An arginine on a strand of DNA polymerase V subunit UmuD stood out at the site studied here, for the starting antibody Fv met it with an acidic and a basic side chain at once. All structures and effects described below were computed rather than measured, each effect being derived by comparing predicted interfaces.

Target sequence: MGFHIPASDYAVERLSLDSRLIPRPTSTYIMQSAETIWRVGIMKDAMLVVDSAATPVDGSIVVCQLNDELRLKRLRFSPVRCIEDLNYPDRHQMLTSETLIMGVVTYIINDARSAELDDCPVI

Starting design: VH: QVELVQSGAEVKKPGESLKISCKGSGYTFSKNFLGWVRQAPGKGLEWMGEINLVIDGIEYSPSFQGQVTISADKSISTAYLQWSSLKASDTAMYYCARVGNFYGMLKYWGQGTLVTVSS VL: DIALTQPASVSGSPGQSITISCTGTSSDIGGGNRVSWYQQHPGKAPKLMIYEVSKRPSGVSNRFSGSKSGNTASLTISGLQAEDEADYYCSSKVIDSRLIVFGGGTKLTVL

This is the structural model for those sequences.
Amino acid sequence: MGFHIPASDYAVERLSLDSRLIPRPTSTYIMQSAETIWRVGIMKDAMLVVDSAATPVDGSIVVCQLNDELRLKRLRFSPVRCIEDLNYPDRHQMLTSETLIMGVVTYIINDARSAELDDCPVI
Amino acid sequence: QVELVQSGAEVKKPGESLKISCKGSGYTFSKNFLGWVRQAPGKGLEWMGEINLVIDGIEYSPSFQGQVTISADKSISTAYLQWSSLKASDTAMYYCARVGNFYGMLKYWGQGTLVTVSS
Amino acid sequence: DIALTQPASVSGSPGQSITISCTGTSSDIGGGNRVSWYQQHPGKAPKLMIYEVSKRPSGVSNRFSGSKSGNTASLTISGLQAEDEADYYCSSKVIDSRLIVFGGGTKLTVL
Repeated sequence: MGFHIPASDYAVERLSLDSRLIPRPTSTYIMQSAETIWRVGIMKDAMLVVDSAATPVDGSIVVCQLNDELRLKRLRFSPVRCIEDLNYPDRHQMLTSETLIMGVVTYIINDARSAELDDCPVI
Repeated sequence: QVELVQSGAEVKKPGESLKISCKGSGYTFSKNFLGWVRQAPGKGLEWMGEINLVIDGIEYSPSFQGQVTISADKSISTAYLQWSSLKASDTAMYYCARVGNFYGMLKYWGQGTLVTVSS
Repeated sequence: DIALTQPASVSGSPGQSITISCTGTSSDIGGGNRVSWYQQHPGKAPKLMIYEVSKRPSGVSNRFSGSKSGNTASLTISGLQAEDEADYYCSSKVIDSRLIVFGGGTKLTVL
């Protein structure tokens, strides 16, 4: 992935991540991950953009209220409608009328200087 | 048991203020959404808006934006619906409901608060 | 305002089946599994009968079923009983918003 900053844009304006990443500010909030989840590319202390108005798709990472705690899960629509553990997809719970989905994670923002990068698994 | 208990019926005059309440129990109030639904006498259900209690984020239906105030006090697990100046057209039954999954399912409802505004 | 369209009333005899329609747009009923149905008896709060188009919460009779085709959802009540006499509302969440829209309601009369 290449990055280019044209010289002609130099004196115009700063980029705003809010305008690019947060279409619905009143339904959007920032969470911080307490743990590293390598399978989905979330580092410890990553900033997660969560939108409670966003419509999920199959495979969306969602915030669920489970056992009085907020947890990250993967939402599935097929073959069955469930929430999966992010590290262990075989571990899942069926969606019921008691399942509470608080929002969709729309962006994961890792700090590129994170010490977790020293522990990254070799491919 | 999830339970939503609303404040009692109110009889008011036009121009008066009013704050009605909805107390939640049997679940973690501050990690949920709570919405308000109006039903005018003999009429259907109307969505008024909700509060996201995780972030204190409030979303109003366009028809009710600027007409009412939704708020909450998480320390006592209570949500509020408030008017600064009541109109006769505010006469209705008002329900609170816990907003279920992101599809807008309303499984748990309060018993309703009848608000009557007349001269 | 976005509103869902329901017939104002339907009627049936005990033991018959009836169907209540609910028509919206691709931004509500037509998208995903975002349809719910509520039963309301006079003086009572609404009760959830169907969620996610066709699912029943525990404690709701299997005589109640839901479906949709395109932008129209349907509630079917089989084996009609006197206690089914009530008002019925459909609802849907609007895509990419927190807005919920209701139908105008259908009064079911059991003859």

Numbering is sequential along each chain and follows no antibody scheme. Binder residues are marked heavy or light, and unmarked residues belong to the target.

Heavy I55F enlarged a CDR-H2 isoleucine that rested against Tyr29. The mutation tended to improve predicted binding, and this mutant became the running best. The phenylalanine kept Tyr29 and also reached Met31, while heavy Asn32 gained contact with Leu100. The ring probably covered more of the hydrophobic face of this strand than isoleucine could.

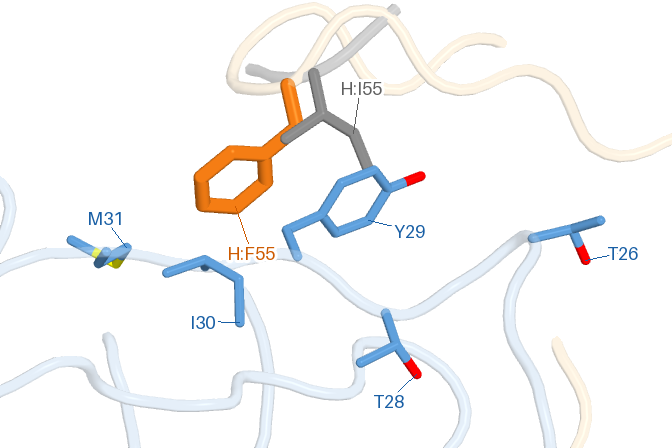
Heavy I55F is shown near Tyr29 and Met31, with the old side chain in gray, the new one in orange and target residues in blue. The close-ups each come from a single predicted structure, whose polar contacts are dashed; a bond that most other predictions lack is treated as absent in the text.

Heavy F33Y added a hydroxyl to a CDR-H1 ring that lay against Ser52 and Met102. When assessed, the mutant was predicted to bind about as strongly as the running best, and it was not retained. The tyrosine stayed on Met102 and hydrogen-bonded to its backbone but left Ser52, and heavy Asn32 left Leu100. The new bond may simply have offset the lost packing.

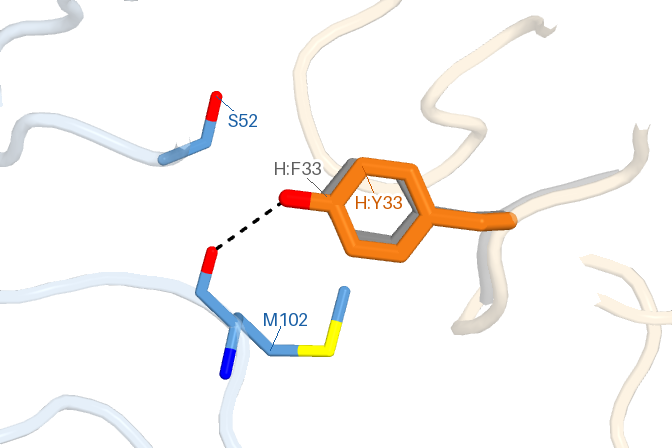
Heavy F33Y is shown with target Ser52 and Met102.

In heavy N32F + heavy Y103V, the original asparagine touched Leu100 and the tyrosine hydrogen-bonded to Arg81. The pair made little difference to modelled binding and was set aside. The phenylalanine still met Leu100, whereas the valine had no lasting partner. Either the bond to Arg81 contributed little, or the added ring compensated for its loss.

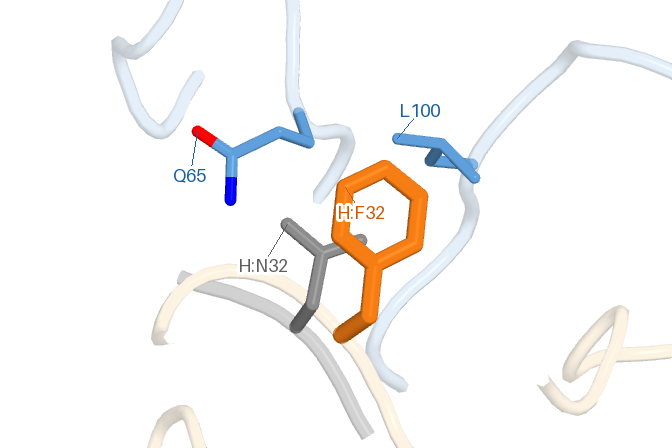
Heavy N32F is shown with target Gln65 and Leu100.

Heavy F33I + heavy F102K removed the ring on Ser52 and Met102 along with a CDR-H3 ring on Pro56 and Ile101. The prediction was for much weaker binding, and the running best stood. The isoleucine held only Met102, and heavy Glu59 lost Thr26. The lysine lay along Leu75 and Ile101, bringing its charge near Arg81. A cation probably suited this nonpolar patch beside an arginine poorly, although neither mutation was tested alone.

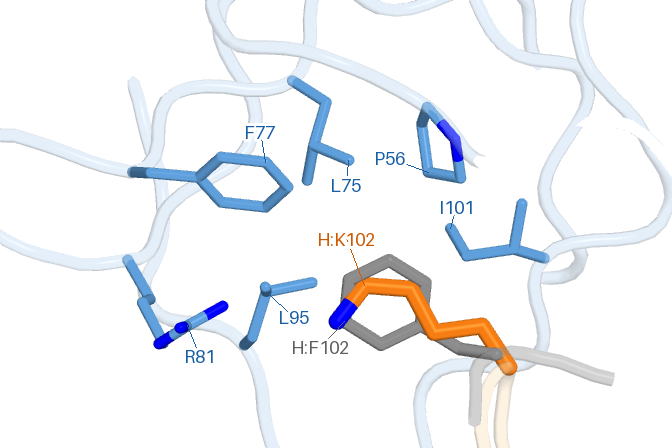
Heavy F102K is shown among target Pro56, Leu75, Arg81 and Ile101.

Light Y51H + light D96P altered a framework tyrosine that leaned on Ser97 and bonded to its backbone, and a CDR-L3 aspartate that touched Arg24 and bonded to Thr55 through both side chain and backbone. The combination tended to worsen predicted binding and was dropped. The histidine only grazed Ser97, the proline kept only Arg24, and light Ser97 lost its backbone bond to Ala53. Proline has neither an amide hydrogen nor a polar side chain, which plausibly loosened this loop, but the diminished framework contact may also have mattered.

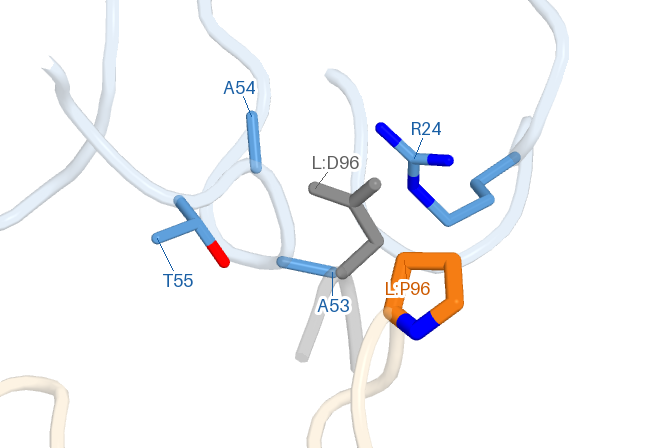
Light D96P is shown with target Arg24, Ala53, Ala54 and Thr55.

Light N33E placed an acid where a CDR-L1 asparagine had touched Arg81. The mutant was computed to bind about as strongly as the running best, which remained in place. The glutamate formed a salt bridge with Arg81, perhaps adding little because light Glu52 already paired with that arginine and shedding water from another charge is costly.

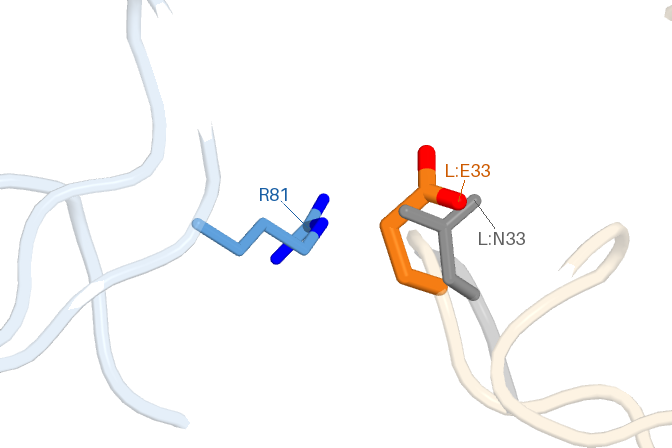
Light N33E is shown beside target Arg81.

Heavy K31L + heavy G100N replaced a CDR-H1 lysine that lay against Gln65 and Asp68, bonding to the latter's backbone, and a CDR-H3 glycine that scarcely reached Leu100. The pair helped predicted binding, and both mutations were carried forward. The leucine gave up the hydrogen bond but extended the packing to Leu70, and the asparagine bonded to the backbone of Thr99. Nearby, heavy Asn101 and heavy Tyr103 gained bonds to the backbones of Ser52 and Thr96, respectively. Broader nonpolar contact, a better anchored CDR-H3 or both could have outweighed the contacts lost elsewhere.

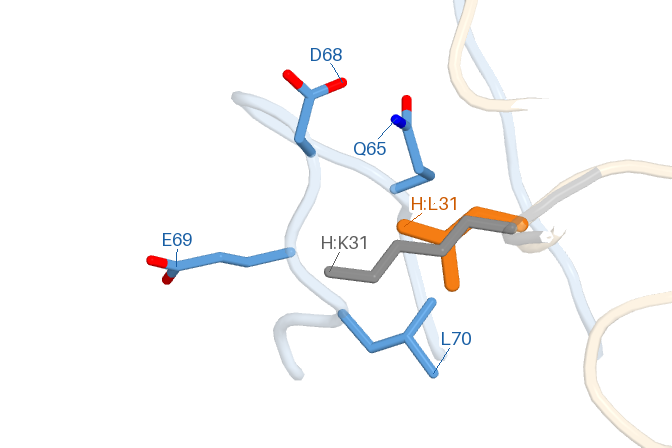
Heavy K31L is shown with target Gln65, Asp68, Glu69 and Leu70.

Heavy G57S + light K55Q changed a CDR-H2 glycine at the edge of Tyr29 and a CDR-L2 lysine close to the like charge of Arg81. Binding was expected to be essentially unchanged, and neither mutation was kept. The serine hydrogen-bonded to Tyr29 and the backbone of Thr26, but heavy Glu59 lost its own bond to Thr26, suggesting an exchange of similar interactions. The glutamine made no persistent contact, and removing the charge brought no evident benefit in this pairing.

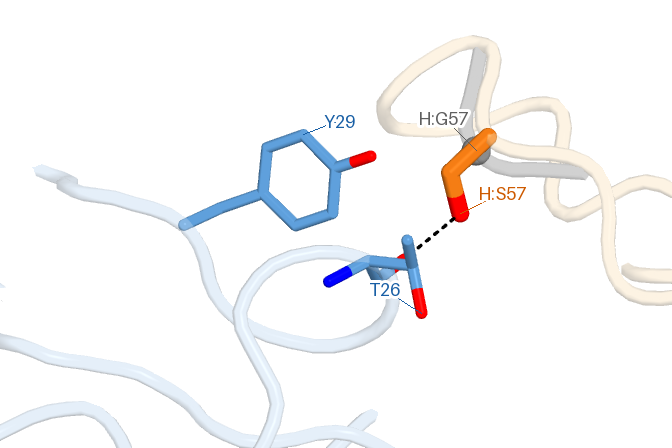
Heavy G57S is shown with target Thr26 and Tyr29.

Heavy N52E + light I95P involved a CDR-H2 asparagine that brushed Tyr29 and Ser52, and a CDR-L3 isoleucine seated on Thr55. Together they tended to improve modelled binding, giving a new running best. The glutamate only skirted Tyr29 and Met102, and the proline hardly met Thr55, so their own contacts did not explain the result. The effect may have been indirect, since heavy Leu31 now reached Glu69 and light Arg98 hydrogen-bonded to Tyr29.

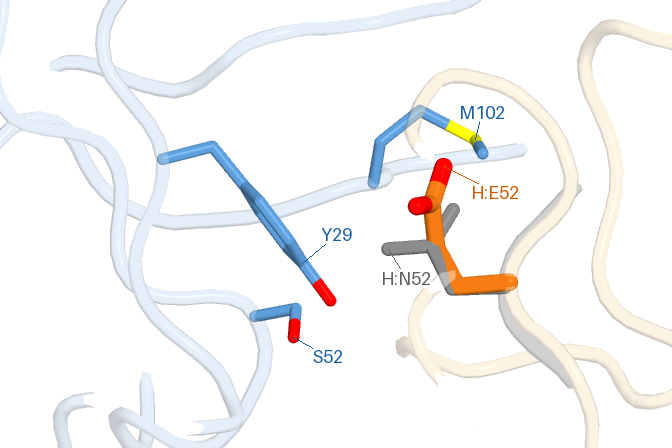
Heavy N52E is shown with target Tyr29, Ser52 and Met102.

Light Y51S + light K93H exchanged the framework tyrosine on Ser97 and a CDR-L3 lysine in marginal contact with Ser52. This mutant was predicted to bind far less strongly than the running best and was discarded. Neither new side chain held the target. Heavy Lys107 lost its bond to Ser97, and heavy Asn101 its bond to the Met102 backbone. The tyrosine may have helped to position the target loop around Ser97, although its share of the effect was not isolated.

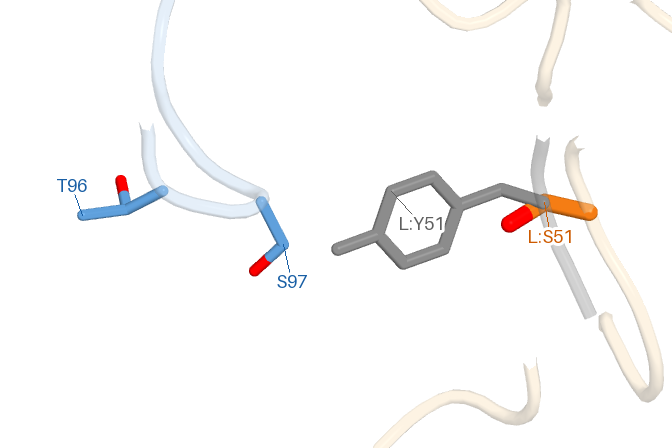
Light Y51S is shown with target Thr96 and Ser97.

Heavy T28S + light D96N made conservative substitutions at a CDR-H1 threonine bonded to Asp68 and at the aspartate bonded to Thr55. The pair hurt predicted binding severely and was not adopted. The mutant could not be placed reliably on the target, leaving its contacts unknown. One or both of these polar anchors may have depended on the exact shape or charge of the original side chain.

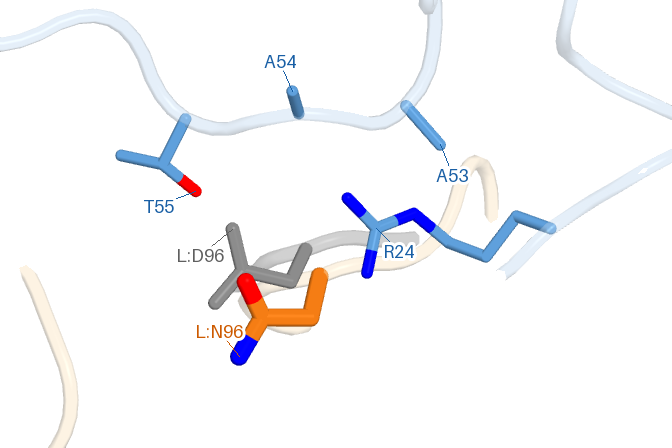
Light D96N is laid onto the earlier design's pose, with target Arg24, Ala53, Ala54 and Thr55.

Light Y51D + light K93H put an acid in place of the tyrosine on Ser97, again with histidine for the lysine near Ser52. The calculation pointed to greatly weakened binding, so the running best was retained. Neither new residue engaged the target steadily, and the antibody shifted, with heavy Leu31 leaving Glu69 and heavy Asn101 losing its bond to Met102. Aspartate, like serine, apparently could not stand in for the ring, but the shared histidine remained another possible cause.

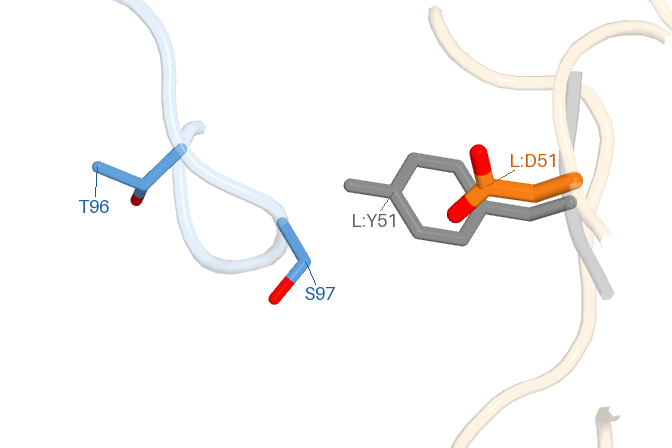
Light Y51D is shown with target Thr96 and Ser97.

Heavy F102R + heavy Y103T replaced adjacent CDR-H3 aromatics. By this stage the phenylalanine sat among Pro56, Leu75, Phe77, Leu95 and Ile101, while the tyrosine lay on Thr96 and Ser97 and bonded to the Thr96 backbone. The mutations worsened predicted binding sharply and were rejected. No dependable arrangement of the complex emerged. Because valine had been tolerated at heavy position 103, albeit in an earlier background, a positive charge in the hydrophobic pocket seemed the likelier cause.

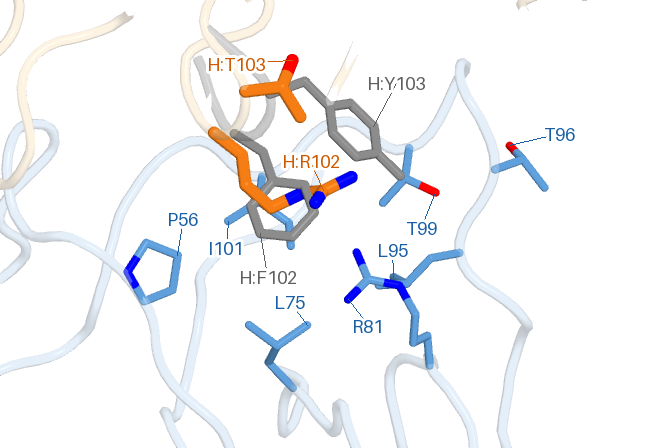
Heavy F102R + heavy Y103T is laid onto the earlier design's pose, near target Pro56, Leu75, Arg81, Leu95, Thr96 and Ile101.

Heavy N101P + light K55Q altered the CDR-H3 asparagine bridging the backbones of Ser52 and Met102, together with the lysine near Arg81. The mutant was modelled as binding less strongly than the running best and was not kept. The proline touched Met102 without those hydrogen bonds, and light Arg98 lost its bond to Tyr29. As light K55Q had earlier appeared in a neutral pair, the proline was the more probable cause.

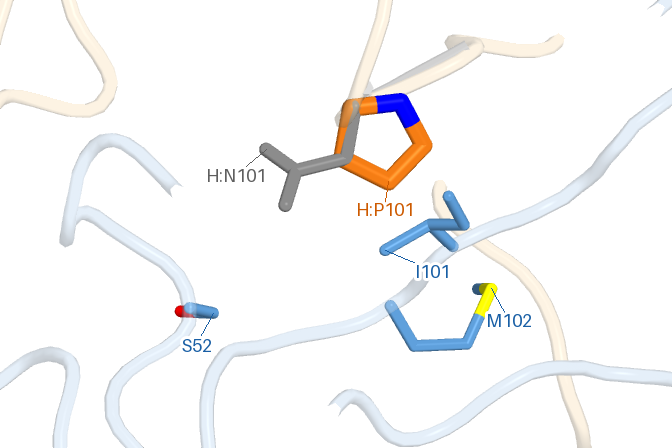
Heavy N101P is shown with target Ser52, Ile101 and Met102.

Heavy F55L + light Y51G removed the ring spanning Tyr29 and Met31 and the ring resting on Ser97. Binding was expected to be far weaker, and the running best stayed as it was. The leucine, like the original isoleucine, reached Tyr29 but not Met31. The glycine offered no stable contact, and heavy Lys107 again lost its bond to Ser97. Reduced aromatic packing at both sites probably contributed.

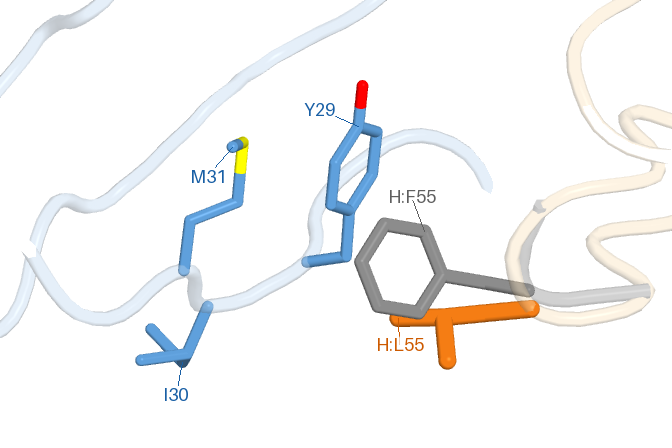
Heavy F55L is shown with target Tyr29, Ile30 and Met31.

The best design overall carried heavy I55F + heavy K31L + heavy G100N + heavy N52E + light I95P. It was predicted to bind far better than the starting design, and its interface was modelled with confidence.

Final design: VH: QVELVQSGAEVKKPGESLKISCKGSGYTFSLNFLGWVRQAPGKGLEWMGEIELVFDGIEYSPSFQGQVTISADKSISTAYLQWSSLKASDTAMYYCARVNNFYGMLKYWGQGTLVTVSS VL: DIALTQPASVSGSPGQSITISCTGTSSDIGGGNRVSWYQQHPGKAPKLMIYEVSKRPSGVSNRFSGSKSGNTASLTISGLQAEDEADYYCSSKVPDSRLIVFGGGTKLTVL

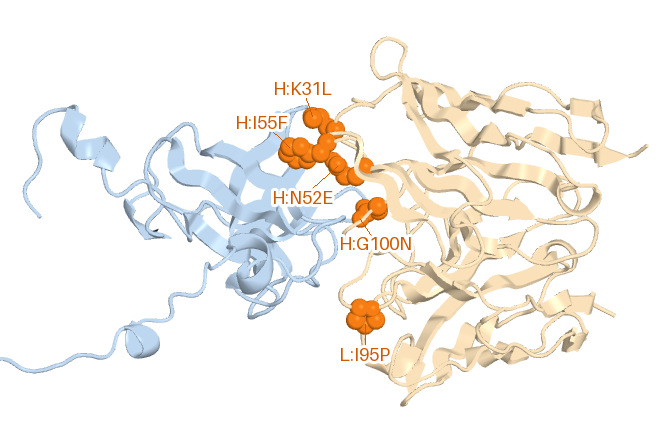
The whole final complex is shown with the target in pale blue, the binder in pale orange and the side chains that differ from the start as orange spheres.

Taken together, the predictions favored aromatic rings at heavy position 55 over Tyr29 and Met31, at heavy position 102 in the pocket around Leu75 and Ile101, and at light position 51 against Ser97. Only the first of these preferences was isolated by a single mutation. Heavy position 33 accepted either phenylalanine or tyrosine on Met102. Heavy Leu31 on Leu70 and heavy Asn100 at the Thr99 backbone were favored as a pair, as were heavy Glu52 and light Pro95, for less clear reasons. The preferred designs also kept short polar side chains at heavy Thr28, heavy Asn101 and light Asp96, while salt bridges joined heavy Arg98 and heavy Lys107 to Glu98, and light Glu52 to Arg81, although these bridging residues were never varied. Extra polar contacts from heavy positions 33 and 57 or light position 33 brought no clear predicted gain. The combinations to avoid were those that put a cation at heavy position 102, replaced light Tyr51, or disturbed the short polar anchors, whether with proline or with a close chemical relative.